Reading the interface between a minibinder and a DUF501 protein

The target is a DUF501 domain-containing protein from Bacillota, and the sequence used here may be a single domain of it. Its binding site spans helices and neighboring loops, where charged side chains lie among hydrophobic ones.

Target sequence: MLRYDKPDQETLDVIKHQLGREPRGVLAVQTLCAYGYPQVIVNRPVSATESDIAIFPTLYWLTCPYLCREMAVLEGEGLIAHFERRIQESPRFAALIEKNHEDYAKRRLSLVPFDVQERLKVEYPERYGVLAQSGVGGIRSSTGVKCLHTHVADYLVHGENPIGAEVMAIFDQPLACPNKQCEGFGQ

Starting minibinder, 93 residues long: GANLDPEDPEFRALLRAMSGSNPEFAQFIERSLKRGVLEHFVKVANSRVPALEALVELLREKGFRVRLTEVDMSFGKKYRSPDSRFFLLEAEA

This is the structural model for those sequences.
Amino acid sequence: MLRYDKPDQETLDVIKHQLGREPRGVLAVQTLCAYGYPQVIVNRPVSATESDIAIFPTLYWLTCPYLCREMAVLEGEGLIAHFERRIQESPRFAALIEKNHEDYAKRRLSLVPFDVQERLKVEYPERYGVLAQSGVGGIRSSTGVKCLHTHVADYLVHGENPIGAEVMAIFDQPLACPNKQCEGFGQ
Amino acid sequence: GANLDPEDPEFRALLRAMSGSNPEFAQFIERSLKRGVLEHFVKVANSRVPALEALVELLREKGFRVRLTEVDMSFGKKYRSPDSRFFLLEAEA
Repeated sequence: MLRYDKPDQETLDVIKHQLGREPRGVLAVQTLCAYGYPQVIVNRPVSATESDIAIFPTLYWLTCPYLCREMAVLEGEGLIAHFERRIQESPRFAALIEKNHEDYAKRRLSLVPFDVQERLKVEYPERYGVLAQSGVGGIRSSTGVKCLHTHVADYLVHGENPIGAEVMAIFDQPLACPNKQCEGFGQ
Repeated sequence: GANLDPEDPEFRALLRAMSGSNPEFAQFIERSLKRGVLEHFVKVANSRVPALEALVELLREKGFRVRLTEVDMSFGKKYRSPDSRFFLLEAEA
């Protein structure tokens, strides 16, 4: 069962350095690297006021700078297009991916308070639709870059993301940051 | 039907032998087979291919329909040894 203990300010300062910007809406740290630094965070899917409800479809963020760099390298080698071809050419793989997107959307919606869900349905039905129906990393969303980072983050938390599992299998050894890149972050 | 005990020690030993020391990968394969469907690239060192083949035979004995196809993979050259081989493993209960 996942835990949603809000991180203390020291941990938020580490995440700020990892991301290069002030983190917003951090609900919890979901995974830690071998050195104990944040690796994947979960974000609140909504920010609600009396006059507006903003939505944030990307549930899990990869914050480890080492992993982020390695994902960018793999993207530059064309791995996104490889997976897109697999989805087109294999109905079995497409079904596995669809199941994963459905599970991701269900998890995200479960973190929205029921009263906010009802307000979304009435006042912002298209935004509700995005939260209920878009998949990992907001695929088909205009809010983010389609990337390996979000699939790997989802995999690291749940062990279920088919794309994340294949990406991580490319590495010859258990993934480990070689030099404690986050040492001193937050200071 | 397929009848694989996920606690079967032969299954666990073969999965570990062909997957090396990457426990997340081994867990993913195990969970997928428990659900009765798998399609996944498997990267193995040349020395571990016999363990992968033994795993395929064990799965067939347990009632899975299994196909193993060697594939030519161009990604991740930075992260793999030169003797790595790639297979598409397909299994259905």

Nothing here is measured experimentally; structures and binding effects alike are computational predictions. Each candidate adds one mutation to the current lead, the best design so far, and is compared with it. Mutations always refer to the binder, and only predicted improvements are carried forward.

Binder Glu90, on the third strand, forms a salt bridge with target Arg92. How does Glu90Tyr fare against the starting design? It is predicted to fare about equally. The tyrosine hydrogen-bonds to the same arginine and lies against it, which may make up for the lost charge pair.

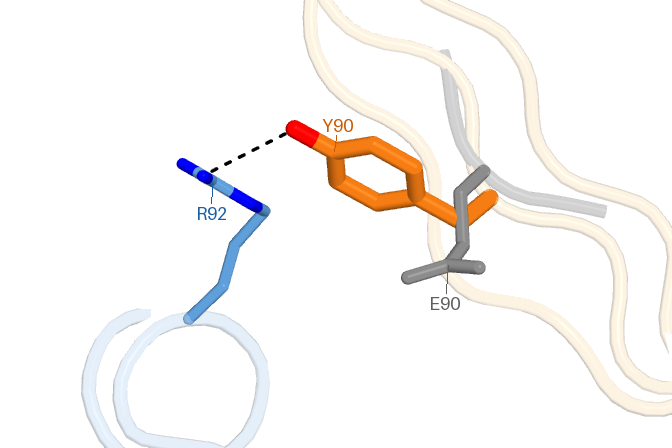
Glu90Tyr beside target Arg92, with the old side chain in gray, the new one in orange and the target in blue. In every panel, a dashed line is a polar contact in that particular model; only those that persist from model to model count as bonds in the text.

Binder Phe28, on the second helix, rests against target Glu160, Pro162 and Ala165. Would Phe28Trp make the binder better? Probably not; predicted binding is worse. The candidate cannot be placed reliably on the target, perhaps because the larger ring system fits this surface poorly.

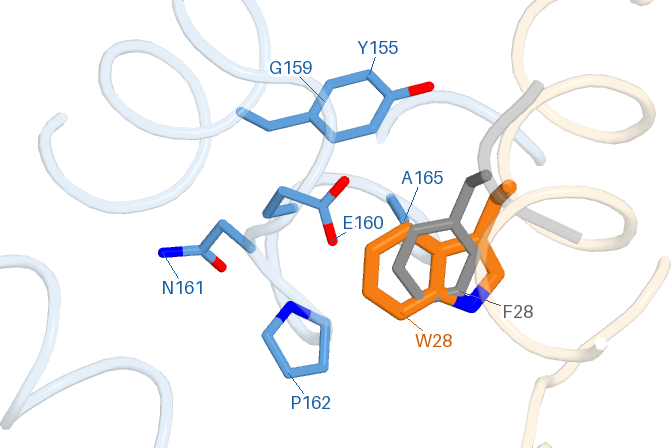
Phe28Trp near target Glu160, Pro162 and Ala165.

On the same helix, binder Glu24 touches target Tyr155. Is Glu24Ile a neutral change for binding? Yes, it is modelled as neutral. Isoleucine keeps the contact and adds a backbone hydrogen bond to that tyrosine, suggesting that the negative charge contributes little here.

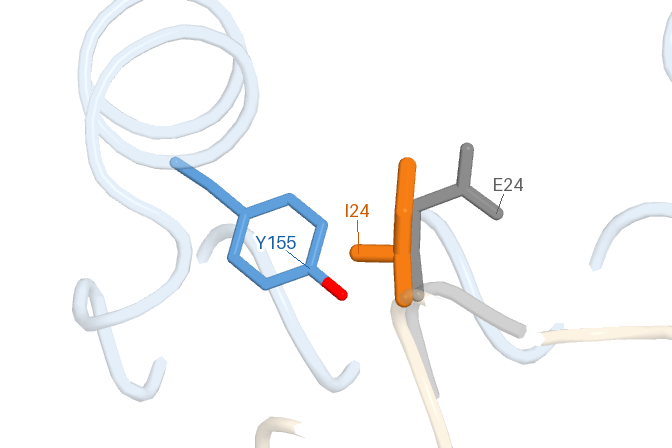
Glu24Ile beside target Tyr155.

Suppose Glu90Asp shortens the binder side chain that pairs with target Arg92. What happens to binding? Little change is expected. Aspartate still makes the salt bridge, so the exact reach of this side chain seems unimportant.

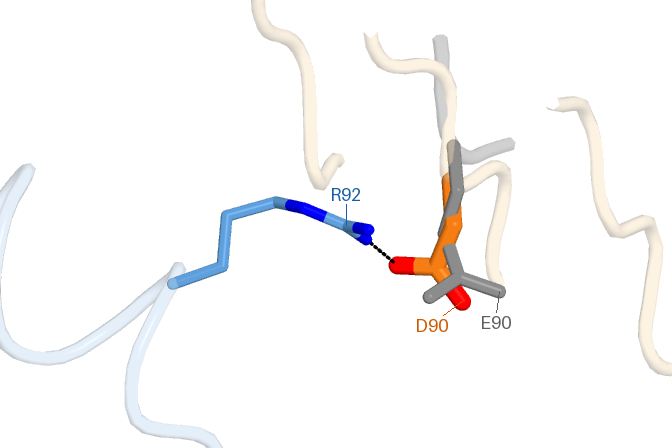
Glu90Asp beside target Arg92.

Binder Glu39, on the first strand, forms salt bridges with target Arg86 and Arg92, hydrogen-bonds to target Ser90 and leans on target Phe93. Should we expect Glu39Gln to boost binding? No, expect a decline. No dependable bound arrangement emerges. Glutamine is similar in size but uncharged, which points to the salt bridges as the important loss.

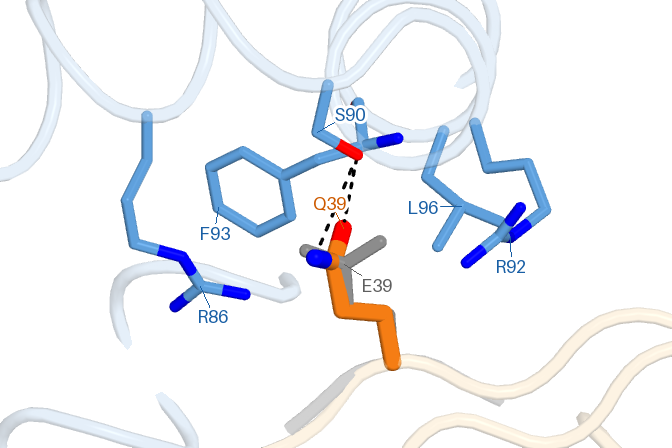
Glu39Gln among target Arg86, Ser90, Arg92 and Phe93.

From the second helix, binder Arg31 hydrogen-bonds to the backbone of target Gly159. How does Arg31Val compare with the current lead? The two are predicted to bind about equally. Valine touches target Glu160 instead, and binder Val37 gains contact with target Leu96, possibly offsetting the missing hydrogen bond.

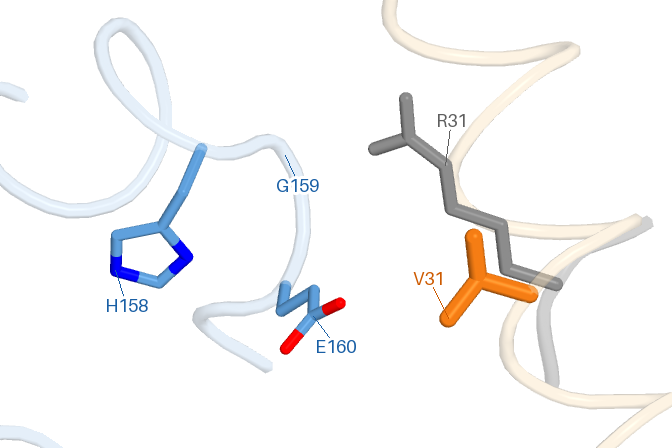
Arg31Val near target His158, Gly159 and Glu160.

Phe28Asn puts a small polar group in place of the ring lying on target Glu160, Pro162 and Ala165. Would it make the binder better? Probably not; computed binding looks unchanged. Asparagine touches target Ala165 and hydrogen-bonds to its backbone. Binder Asn22 and Glu24 also gain hydrogen bonds while some packing elsewhere disappears, so gains and losses may cancel.

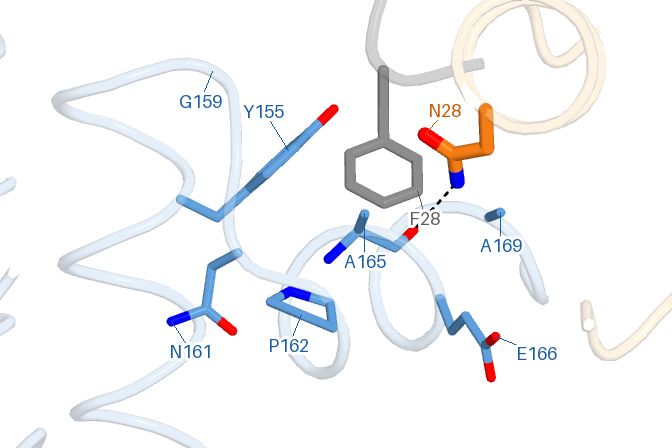
Phe28Asn near target Pro162, Ala165 and Glu166.

Binder Phe25, early in the second helix, sits against target Ala169. Is Phe25Pro a neutral change? No, it is predicted to be beneficial, and this candidate becomes the current lead. Proline keeps the alanine contact, binder Asn22 gains hydrogen bonds to the backbone of target Met168 and Phe171, and binder Pro23 meets target Pro174. Proline is often comfortable in a helix's first turn, and its compact ring may let the neighboring residues settle closer to the target.

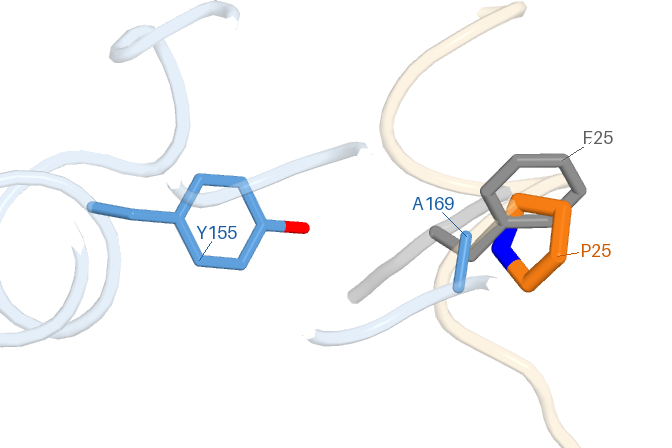
Phe25Pro near target Tyr155 and Ala169.

In the current lead, binder Phe75 extends from a loop onto target Leu79 and His82. Suppose Phe75Asn is introduced: what happens to binding? It is predicted to weaken greatly. The candidate's position on the target becomes uncertain, plausibly because a small amide cannot cover the leucine and histidine as an aromatic ring does.

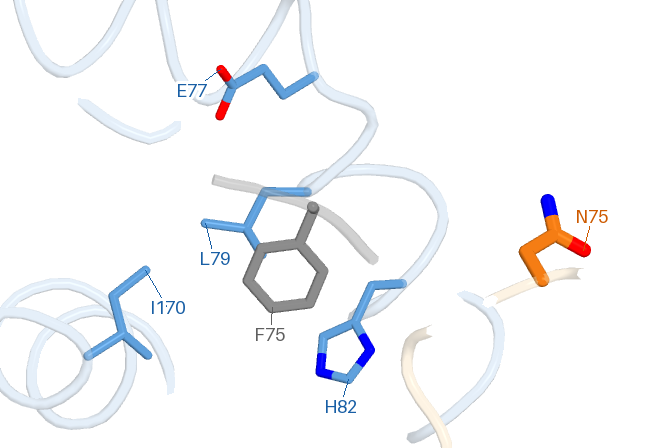
Phe75Asn laid onto the earlier design's pose, near target Glu77, Leu79, His82 and Ile170.

Binder Glu92, on the third strand, lies along target Arg92 and forms a salt bridge with it. Should we expect Glu92Lys to boost binding? No, the prediction is a decline. Lysine only grazes the arginine, and binder Glu39 loses its own bridge to that residue. Repulsion between the positive charges may disturb the local network.

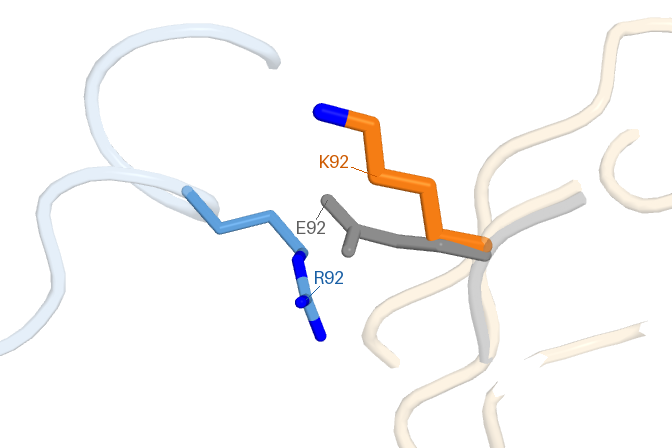
Glu92Lys beside target Arg92.

Glu39Arg reverses the charge of the binder residue that meets target Arg86, Ser90, Arg92 and Phe93. How does this candidate fare against the current lead? Far worse, according to the prediction, and it has no trustworthy placement. Together with the glutamine result, this suggests that removing the negative charge is costly and that facing the target's arginines with another is costlier still.

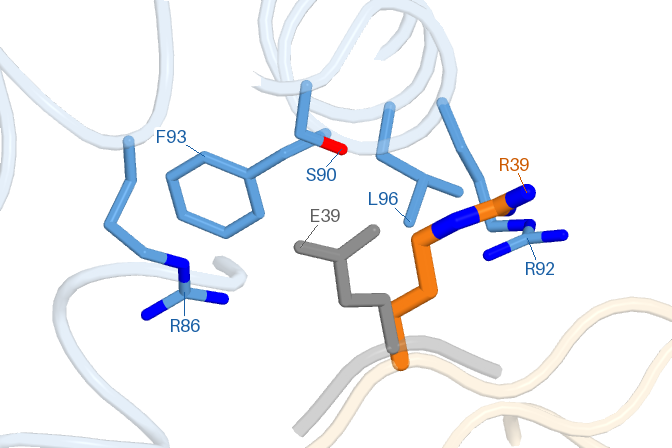
Glu39Arg laid onto the earlier design's pose, among target Arg86, Ser90, Arg92 and Phe93.

Binder Tyr79, in a loop, hydrogen-bonds to target Glu70 and nestles against target Glu70, Leu74 and Phe171. Would Tyr79Val make the binder better? Probably not; modelled binding looks much worse. Valine makes no lasting contact, and the binder shifts, with its Phe28 leaving target Glu160 and Pro162 for Glu166. The tyrosine's long ring and hydroxyl apparently help hold the whole binder in position.

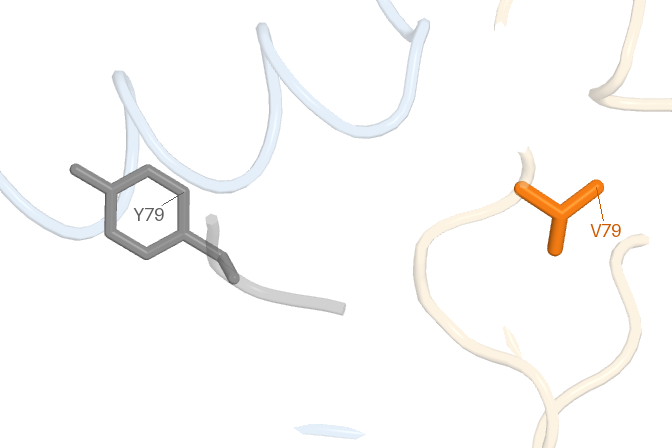
Tyr79Val, with the earlier binder laid onto the candidate's pose.

Binder Arg31 now hydrogen-bonds to target Tyr155 as well as to the backbone of target Gly159, against which it rests. Is Arg31Ile neutral for binding? No, it is predicted to be detrimental. Isoleucine merely brushes target Gly159 and Glu160, and binder Phe28 loses contact with the latter. Valine's neutral result comes from the starting design, so the difference may reflect the arginine's added contacts in this lead, or isoleucine's shape.

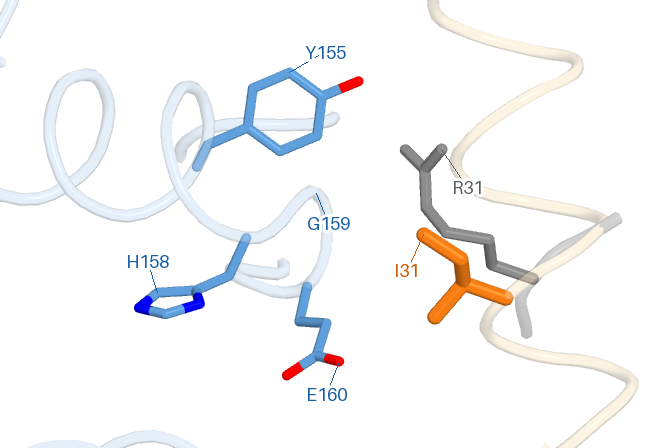
Arg31Ile near target Tyr155, Gly159 and Glu160.

Binder Phe41, on the first strand, touches target Glu166 and makes a backbone hydrogen bond to it. Suppose we introduce Phe41Ile: what happens to binding? It is predicted to improve greatly, making this the current lead, with Pro25 retained. Isoleucine keeps both interactions and also reaches target Arg86, while binder Val37 meets target Leu96. A beta-branched side chain suits a strand and may fit this space better, though the contacts alone hardly explain so large a gain.

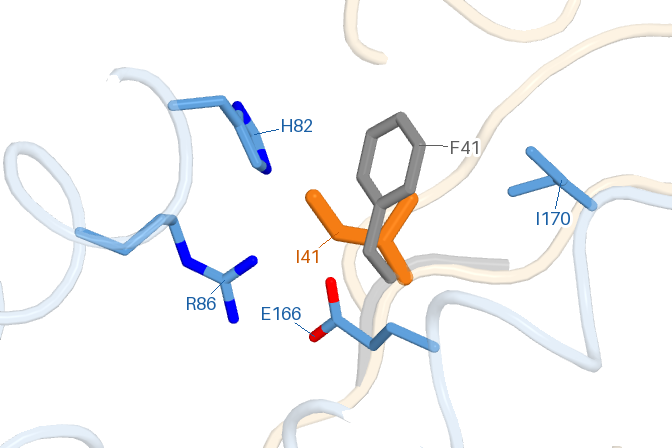
Phe41Ile among target His82, Arg86, Glu166 and Ile170.

Phe28Tyr adds a hydroxyl to the binder ring resting on target Glu160, Pro162 and Ala165. Should we expect a boost in binding? No, expect essentially no change. Tyrosine touches the same residues, and its hydroxyl appears to find no hydrogen-bond partner on the target.

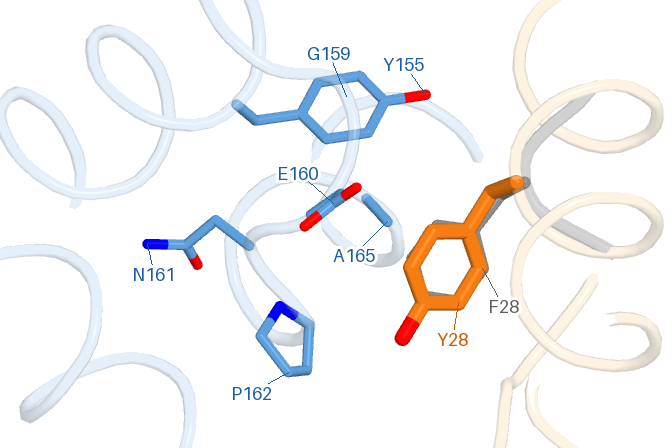
Phe28Tyr near target Glu160, Pro162 and Ala165.

Binder Met73, in a loop, lies against target His82. How does Met73Asn fare beside the current lead? About equally, in the computed comparison. Asparagine has no persistent contact with the target, which suggests that the methionine's contribution is marginal.

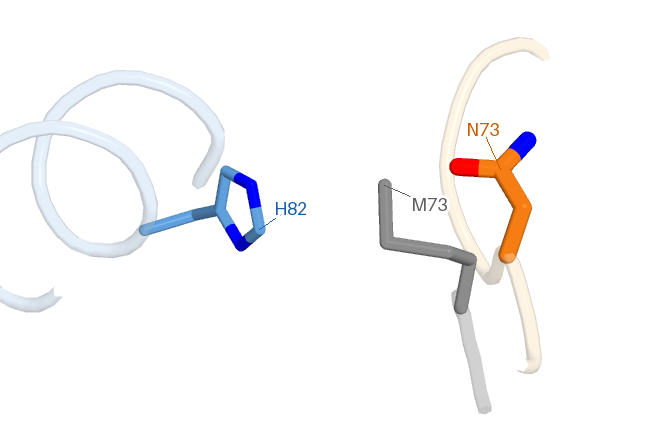
Met73Asn beside target His82.

In the same loop, binder Gly76 makes a backbone hydrogen bond to target Glu77. Would Gly76Leu make the binder better? Probably, yes; predicted binding improves, and Leu76 joins Pro25 and Ile41 in the current lead. Leucine gives up that bond but reaches target Ile170, and target Glu77 now rests against binder Lys77 rather than Phe75. The added hydrophobic contact likely outweighs the losses.

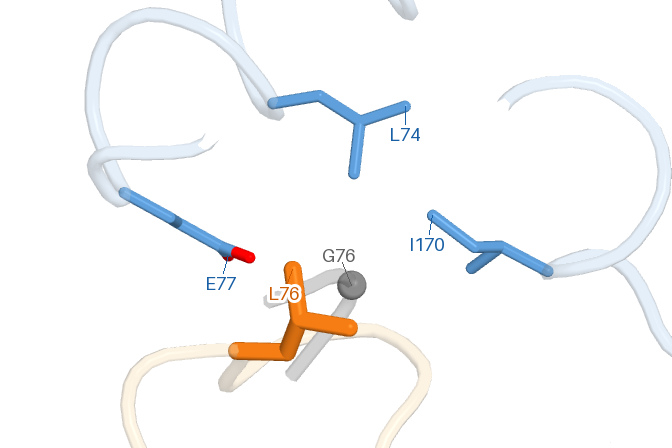
Gly76Leu near target Leu74, Glu77 and Ile170, with the earlier binder laid onto the candidate's pose.

With Leu76 in place, binder Phe28 touches target Glu160 and Ala165. Is Phe28Tyr a neutral change in this setting? Yes, it is predicted to be neutral. Tyrosine keeps those contacts and adds target Pro162, apparently too small a difference to matter, so phenylalanine stays.

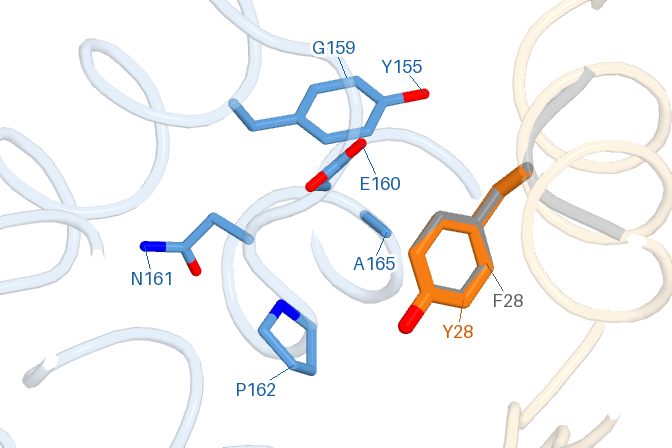
Phe28Tyr in the Leu76 binder, near target Glu160, Pro162 and Ala165.

The best design overall is Phe25Pro/Phe41Ile/Gly76Leu. It is predicted to bind far better than the start, and its interface is modelled with confidence.

Final sequence: GANLDPEDPEFRALLRAMSGSNPEPAQFIERSLKRGVLEHIVKVANSRVPALEALVELLREKGFRVRLTEVDMSFLKKYRSPDSRFFLLEAEA

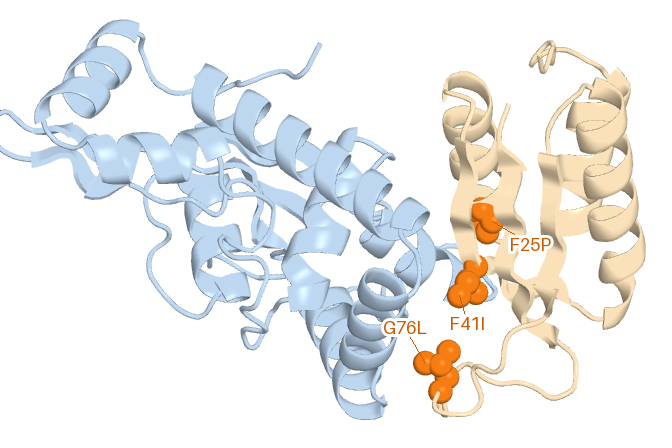
The final complex, with the target in pale blue, the binder in pale orange and the Phe25Pro/Phe41Ile/Gly76Leu side chains as orange spheres.

What, then, does this target want from a binder? Around target Arg86 and Arg92, the predictions favor negative charge, supplied by binder Glu39 and Glu92. They favor aromatic rings in the binder's loop, with Phe75 against target Leu79 and His82, and Tyr79 by target Glu70 and Phe171. They also favor well-fitted aliphatic side chains on the binder: above all Ile41 by target Arg86 and Glu166, along with Pro25 on target Ala169 and Leu76 on target Ile170.

Binder positions 24, 73 and 90 tolerate the replacements tried, and position 28 accepts phenylalanine, tyrosine or asparagine. The predictions argue against tryptophan at binder position 28, isoleucine in place of Arg31, glutamine at 39 and lysine at 92. They argue most strongly against arginine at 39 and against trading the binder's rings at 75 and 79 for small side chains.